Designing a minibinder against Mycobacterium tryptophanase

The target is tryptophanase from Mycobacterium.

Target sequence: MSTSDEVTFAWALTTEAHELFTPRERAWICITLGAGDSTRVVEHLLNAIAKHELTLTDDLVDSAFDWFVGFMGTDKEPRLRALVKSLRSPPLTPPQTSADWLPRAQRVVRRVPRTR

Starting binder: MNEKLEKIIRLLEEEGDKLDLEDLRIIKREFEELLEEAGLSEEERAKAYRRFMRIFKKIVRAIFEAEQ

Backbone model:
């Protein structure tokens, strides 16, 4: 992952994990990214996310995996592999029950629903 | 040099399901060394690396999922 892509990823993680950090910690994130040490920031963010079991979107979990893969064959690989493997994404189970499902089924039967 | 990079990418595409993590580490190191030696522009290097990593990532992910 390029440095520019890594910074973009770090900001996406910061946004997603916003509530985990104090203003001081968020300042540290900004300063450290500005200094070009985006790898350190990403690892810090992912450690915090994993520790608090924060659920990430599928896209962010995929991005974390893509980030980790860049470290395969390095001394960091075993640690980062375990870190990324521990990340959670929401299950794709329907949160809806029969009531919401019924209007959808009826919509399939009727082709032209009217809403107001 | 582009030909060697293409050959490695094709190896992953065609033989990826036969590779273990150690093979993948070696292949990644080899690709990175060739990429540094290739004399490509920054844009060309980024493009080649992105192509490689797209396939490489899928293979590693499949191994991770099999470990469950």
């Amino acid at each position: 992952m390029s440095t520019s892509d890594e910074v973009t990823f770090a900001w996406a993680l910061t946004t997603e994990a916003h509530e985990l950090f104090t203003p001081r910690e968020r300042a540290w994130i900004c300063i450290t990214l500005g200094a070009g040490d985006s790898t350190r920031v990403v690892e810090h963010l992912l450690n915090a996310i994993a520790k608090h079991e924060l659920t990430l979107t599928d896209d962010l979990v995929d991005s974390a995996f893509d980030w980790f893969v860049g470290f395969m064959g390095t001394d960091k690989e075993p640690r980062l592999r375990a870190l990324v493997k521990s990340l959670r994404s929401p299950p794709l189970t329907p949160p809806q029950t029969s009531a919401d499902w019924l209007p959808r089924a009826q919509r399939v039967v009727r082709r032209v629903p009217r809403t107001r | 040099m582009n030909e060697k990079l293409e050959k490695i990418i094709r190896l992953l595409e065609e033989e990826g399901d036969k590779l273990d993590l150690e093979d993948l580490r070696i292949i990644k190191r080899e690709f990175e060394e060739l990429l540094e030696e290739a004399g490509l522009s920054e844009e060309e290097r980024a493009k080649a690396y992105r192509r490689f990593m797209r396939i490489f990532k899928k293979i590693v992910r499949a191994i991770f999922e099999a470990e469950q």

All the structures and binding outcomes described here come from computational prediction, and none has been measured.

What happens when the starting binder takes L21M, M53L and F56R?

Prediction: A large loss, with no reliable bound arrangement. In the starting design, which remains the running best, L21 on helix 2 grazes target M72 and R81. On helix 3, M53 rests on target V69, and F56 on V69 and M72. Putting a charged arginine on that greasy patch is a plausible cause, though it is not tested alone.

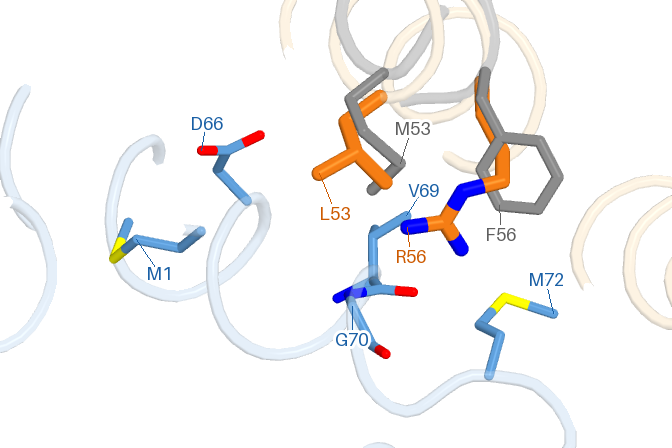
F56R and M53L overlaid on the earlier pose near target V69 and M72, with old side chains in gray, new ones in orange and target residues in blue. These views use one predicted model apiece and draw its polar contacts as dashes; some don't hold up in repeat predictions, and the text doesn't count them.

How do Y49L and V60G fare in helix 3?

Prediction: The pair is computed to be highly unfavorable, and the mutant finds no convincing fit. Y49 has no lasting target contact, but V60 sits against target F65 and M72. Glycine removes that side chain and tends to loosen helices, making it the likelier culprit.

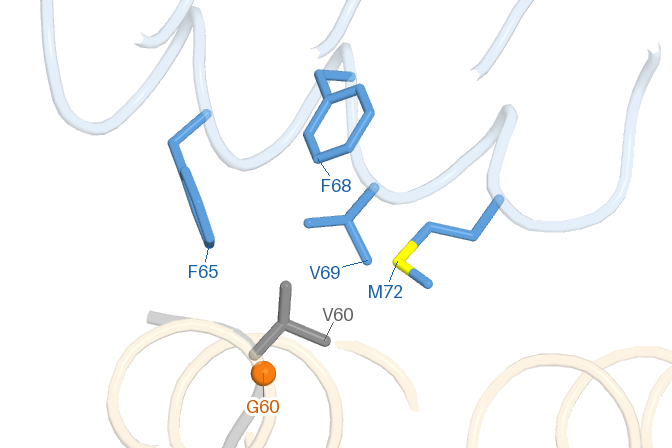
V60G overlaid on the earlier pose beside target F65 and M72.

What about R25Q, K28R and K57R?

Prediction: These are predicted to impair binding severely, leaving the binder's placement uncertain. On helix 2, R25 forms a salt bridge with target E77, while K28 lies against target G70 and M72 and hydrogen bonds to their backbone. On helix 3, K57 pairs with target D62. Glutamine cannot keep a salt bridge, and arginine changes lysine's shape, so any of the three could matter.

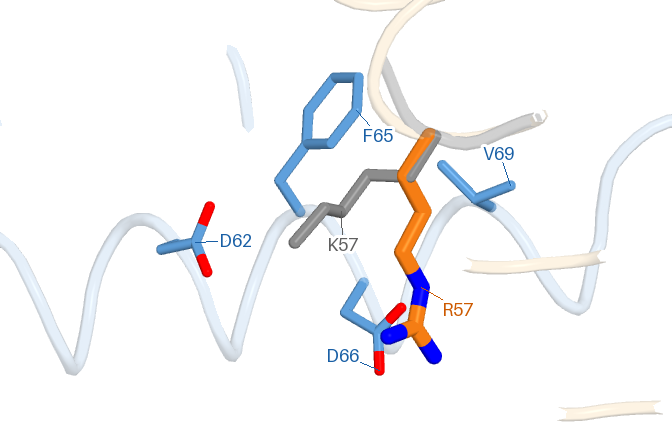
K57R overlaid on the earlier pose near target D62, F65 and D66.

How does the binder respond to K28L, Y49F and F56Y?

Prediction: The effect is strongly negative, and no dependable complex emerges. Leucine cannot make K28's side-chain hydrogen bonds, and tyrosine brings a polar hydroxyl to where F56 meets target V69 and M72. Either seems more consequential than changing Y49, which makes no regular contact.

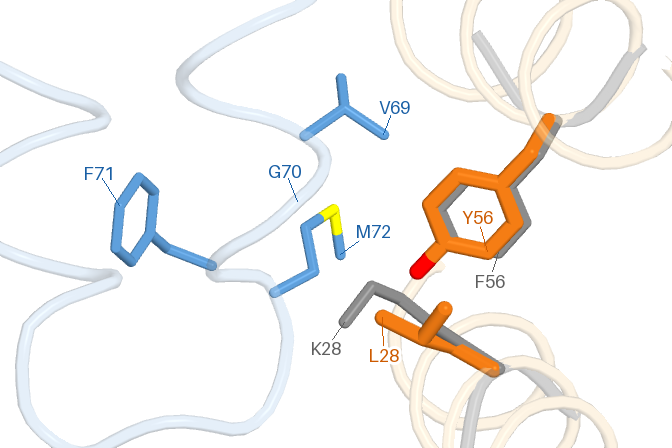
K28L and F56Y overlaid on the earlier pose near target V69, G70 and M72.

What do A38S and F64W do?

Prediction: A gain, making this mutant the running best. Position 38 on helix 2 stays clear of the target. On helix 3, F64 lies against target F65, F68 and R81; tryptophan keeps those neighbors and also reaches V84 and K85. Its broader ring probably explains the gain by covering more nonpolar surface, although A38S comes along with it.

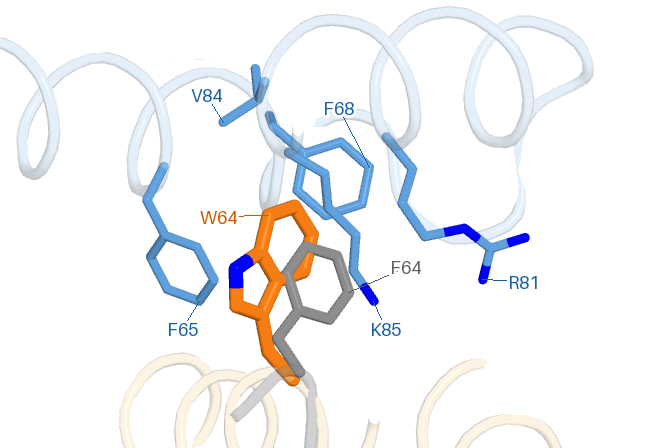
F64W among target F65, F68, R81, V84 and K85.

Building on that design, what follows from K28M and E67A?

Prediction: They are predicted to destabilize the complex greatly, and the binding mode becomes unclear. Methionine is about as long as K28 but lacks the amine that bonds to the backbone of target G70 and M72. Alanine cannot maintain the salt bridge between E67, in the binder's tail, and target K85. Both losses may contribute.

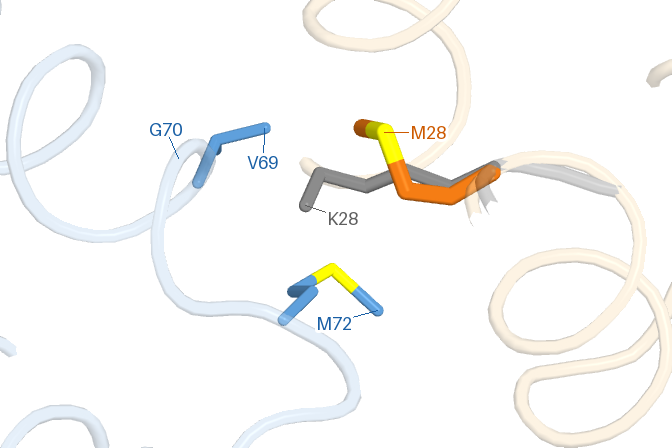
K28M overlaid on the earlier pose beside target G70 and M72.

What if K28, M53 and R61 all change, as K28Y, M53Y and R61Y?

Prediction: The mutant is computed to be far less favorable, with no trustworthy docking. Rigid rings replace flexible chains at K28's backbone contact, at M53's spot on target V69, and at R61, which lies on target F65 and pairs with D62. Crowding and lost charge are both possible explanations.

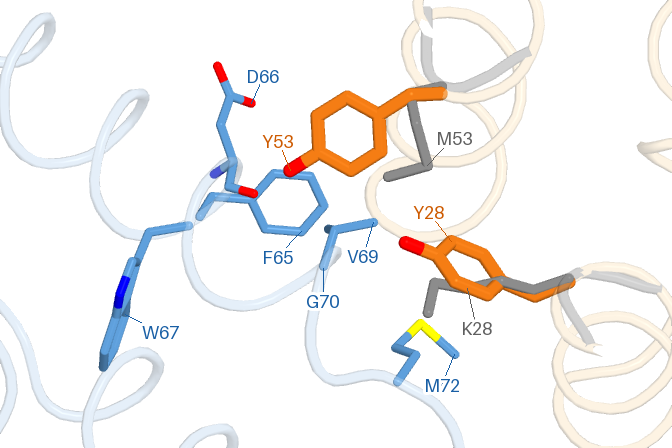
K28Y and M53Y overlaid on the earlier pose near target V69, G70 and M72.

How do L21M and Q68N perform?

Prediction: The effect is positive, and both join the running best. Where L21 only brushes target M72 and R81, flexible methionine settles against M72. At the binder's tip, N68 hydrogen bonds to target K85, a contact Q68 lacks. The binder also shifts, and R61 gains a salt bridge with target D66. The credit cannot be divided, but L21M, also present in the first mutant, is evidently tolerable here.

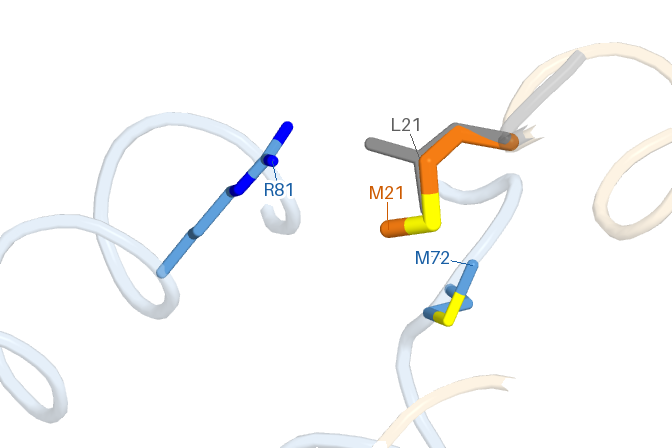
L21M beside target M72 and R81.

What comes of E32D, K47A and A62P?

Prediction: The trio is predicted to improve binding and is carried into the running best. D32 on helix 2 newly skims target M72, while positions 47 and 62 on helix 3 remain out of contact. W64 and E67 gain backbone hydrogen bonds with target K85, and R25 leaves target G73. Proline might adjust the end of helix 3, but the contacts do not establish a cause.

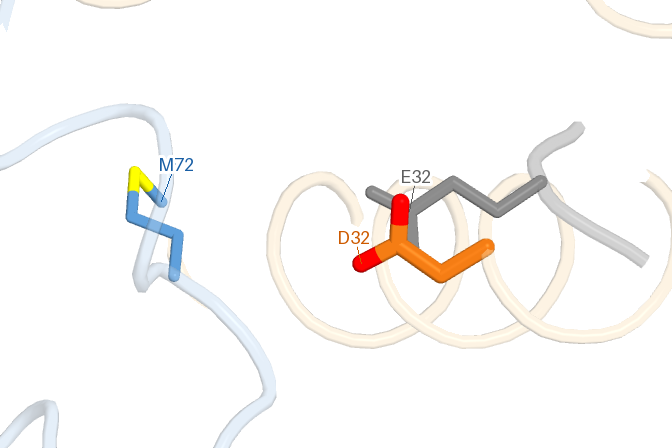
E32D near target M72.

What is the effect of K4P and E36A?

Prediction: Essentially neutral, so the running best stands. Neither position, on helices 1 and 2 respectively, engages the target before or after.

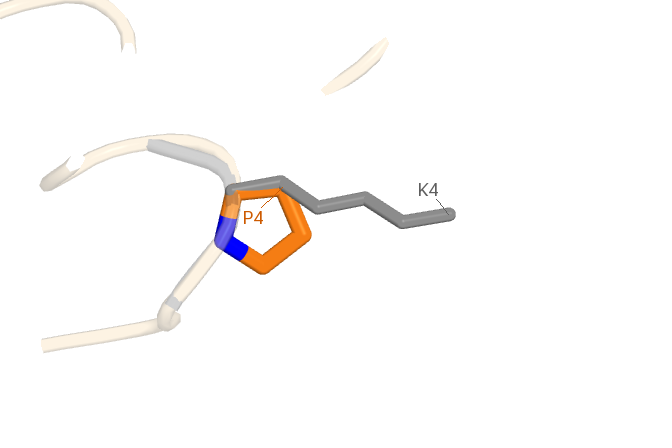
K4P, with no target residue close enough to draw.

How about K28R with E67R?

Prediction: A large loss. R28 still hydrogen bonds to the backbone of target G70 and M72 but no longer lies snugly against them. R67 gives up the glutamate's salt bridge with target R81 and its backbone hydrogen bond with K85, plausibly because like charges repel. R25 returns to target G73, evidently without compensating.

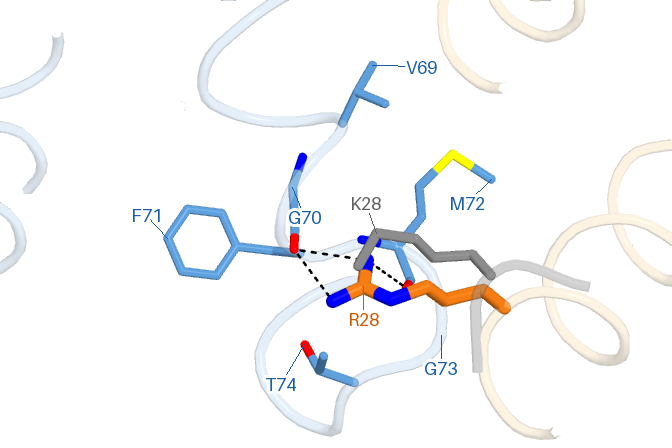
K28R near target G70 and M72.

What do the leucines of E13L, I59L and I63L bring?

Prediction: No appreciable change, and they are not kept. Position 13 on helix 1 and positions 59 and 63 on helix 3 have no steady partner on the target in either design.

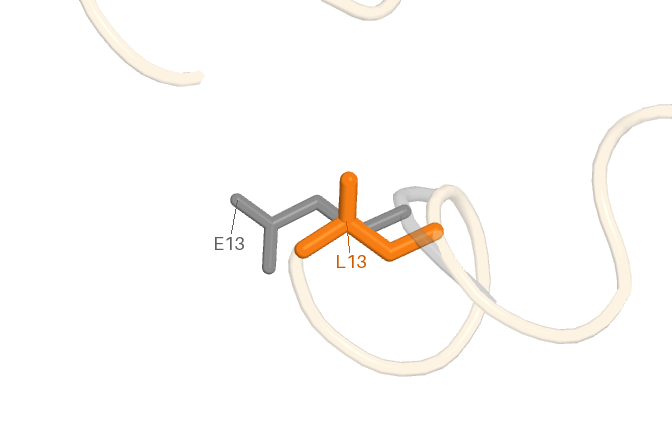
E13L, with no target residue near enough to show.

Where do I27V and E33R leave the design?

Prediction: About level with the running best, which stays. Both helix 2 positions are off the interface, which may be why this charge reversal is tolerated.

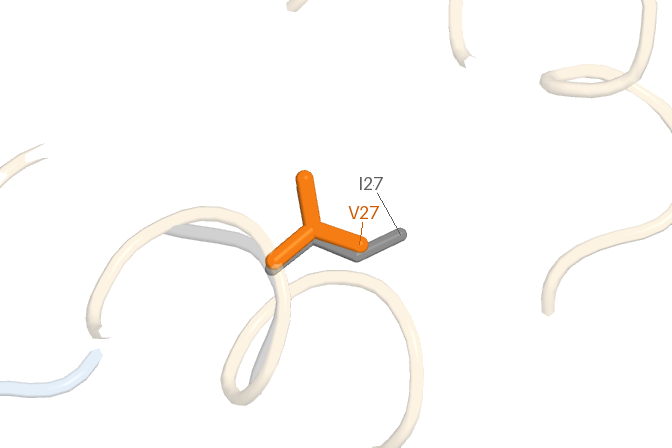
I27V, with no target residue within drawing range.

What happens when E13L and E36A are paired?

Prediction: The effect is again neutral, and the pair is set aside. The binder shifts on the target, but neither position makes contact.

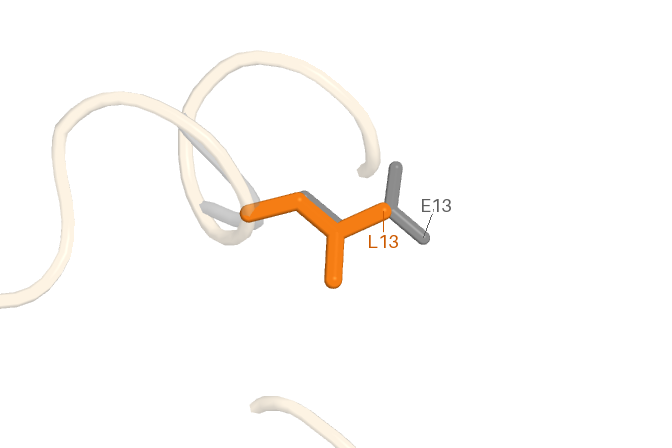
E13L, with the old binder overlaid on the new pose and no target residue close enough to draw.

How do I26Q, A48I and R50H fare?

Prediction: Binding is expected to stay much the same, so the running best is unchanged. These sites on helices 2 and 3 remain free of the target despite their altered size and polarity.

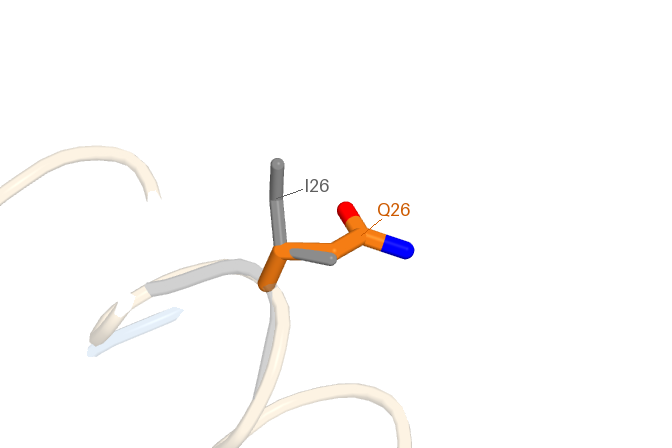
I26Q, with no target residue near enough to show.

What results from L24T, R29A and F56W?

Prediction: They are computed to be very unfavorable. On helix 2, T24 grazes target M72 as leucine does, while A29 touches target G73 but loses arginine's hydrogen bond to its backbone. W56 still covers target V69 and M72. However, M21 moves from target M72 to R81, and E67 loses its backbone hydrogen bond with K85. The bigger ring may disturb the fit, though no substitution is isolated.

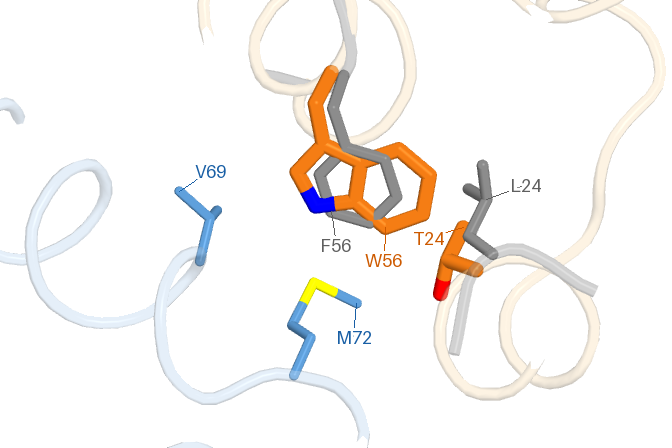
F56W and L24T near target V69 and M72, with the old binder overlaid on the new pose.

How does the complex respond to R25Q and R61W?

Prediction: It is predicted to be sharply destabilized, with no well-defined orientation. Neutral replacements cannot sustain R25's salt bridge with target E77 or those of R61 with target D62 and D66. Tryptophan might suit neighboring target F65, but the lost charge pairing probably outweighs that.

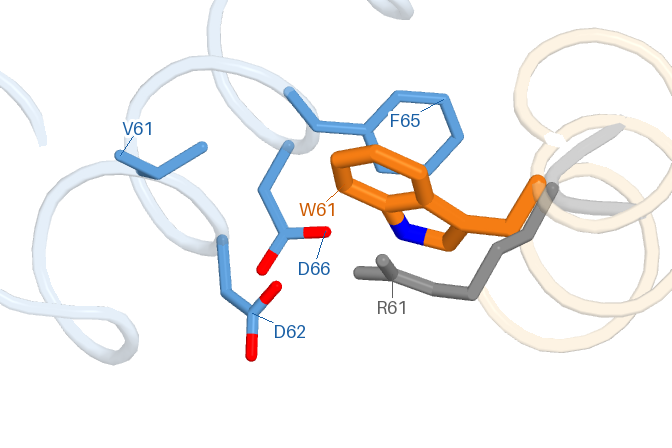
R61W overlaid on the earlier pose near target D62, F65 and D66.

What do R29Q, Y49I and E67K do?

Prediction: The effect is negative, and the running best holds. Q29 preserves the hydrogen bond to target G73's backbone and nestles against that residue. I49 loses tyrosine's faint contact with target M1 and G70. K67 detaches from target R81 and K85, making the charge reversal the likeliest cause.

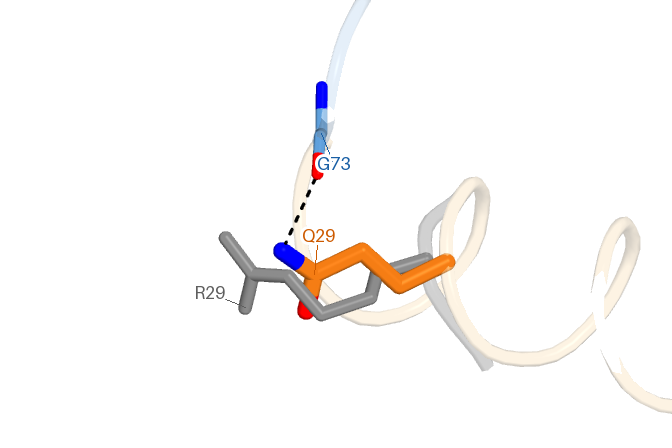
R29Q beside target G73.

The best design overall carries L21M, E32D, A38S, K47A, A62P, F64W and Q68N. It is predicted to bind far better than the start, with a confidently modelled interface.

Final binder: MNEKLEKIIRLLEEEGDKLDMEDLRIIKREFDELLEESGLSEEERAAAYRRFMRIFKKIVRPIWEAEN

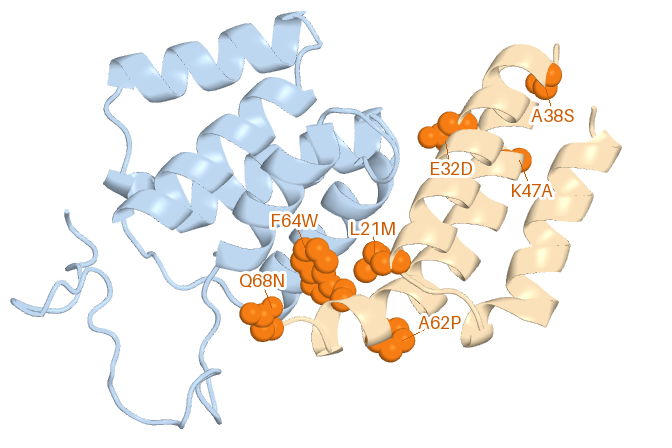
The final complex, with the target in pale blue, the binder in pale orange and side chains that differ from the start as orange spheres.

For this target, the predictions favor a nonpolar center bordered by complementary charges. Binder M21, M53, F56 and V60 cover the patch formed by target F65, V69 and M72, while the broad ring of W64 spans target F65, F68, R81, V84 and K85. Around them, the favored design has positive R25 facing target E77, positive K57 and R61 facing the acidic D62 and D66 region, and negative E67 beside target R81 and K85. Binder K28 and R29 donate hydrogen bonds to the backbone of the target's G70 to G73 stretch; glutamine can also make the bond from position 29.

The predictions disfavor mutants that replace K28 or F56, strip the side chain from V60, neutralize R25 or R61, or remove E67's negative charge. Since all these substitutions come in combinations, each individual penalty is an inference. Positions away from the interface are generally more forgiving, and changing them seldom brings a predicted gain.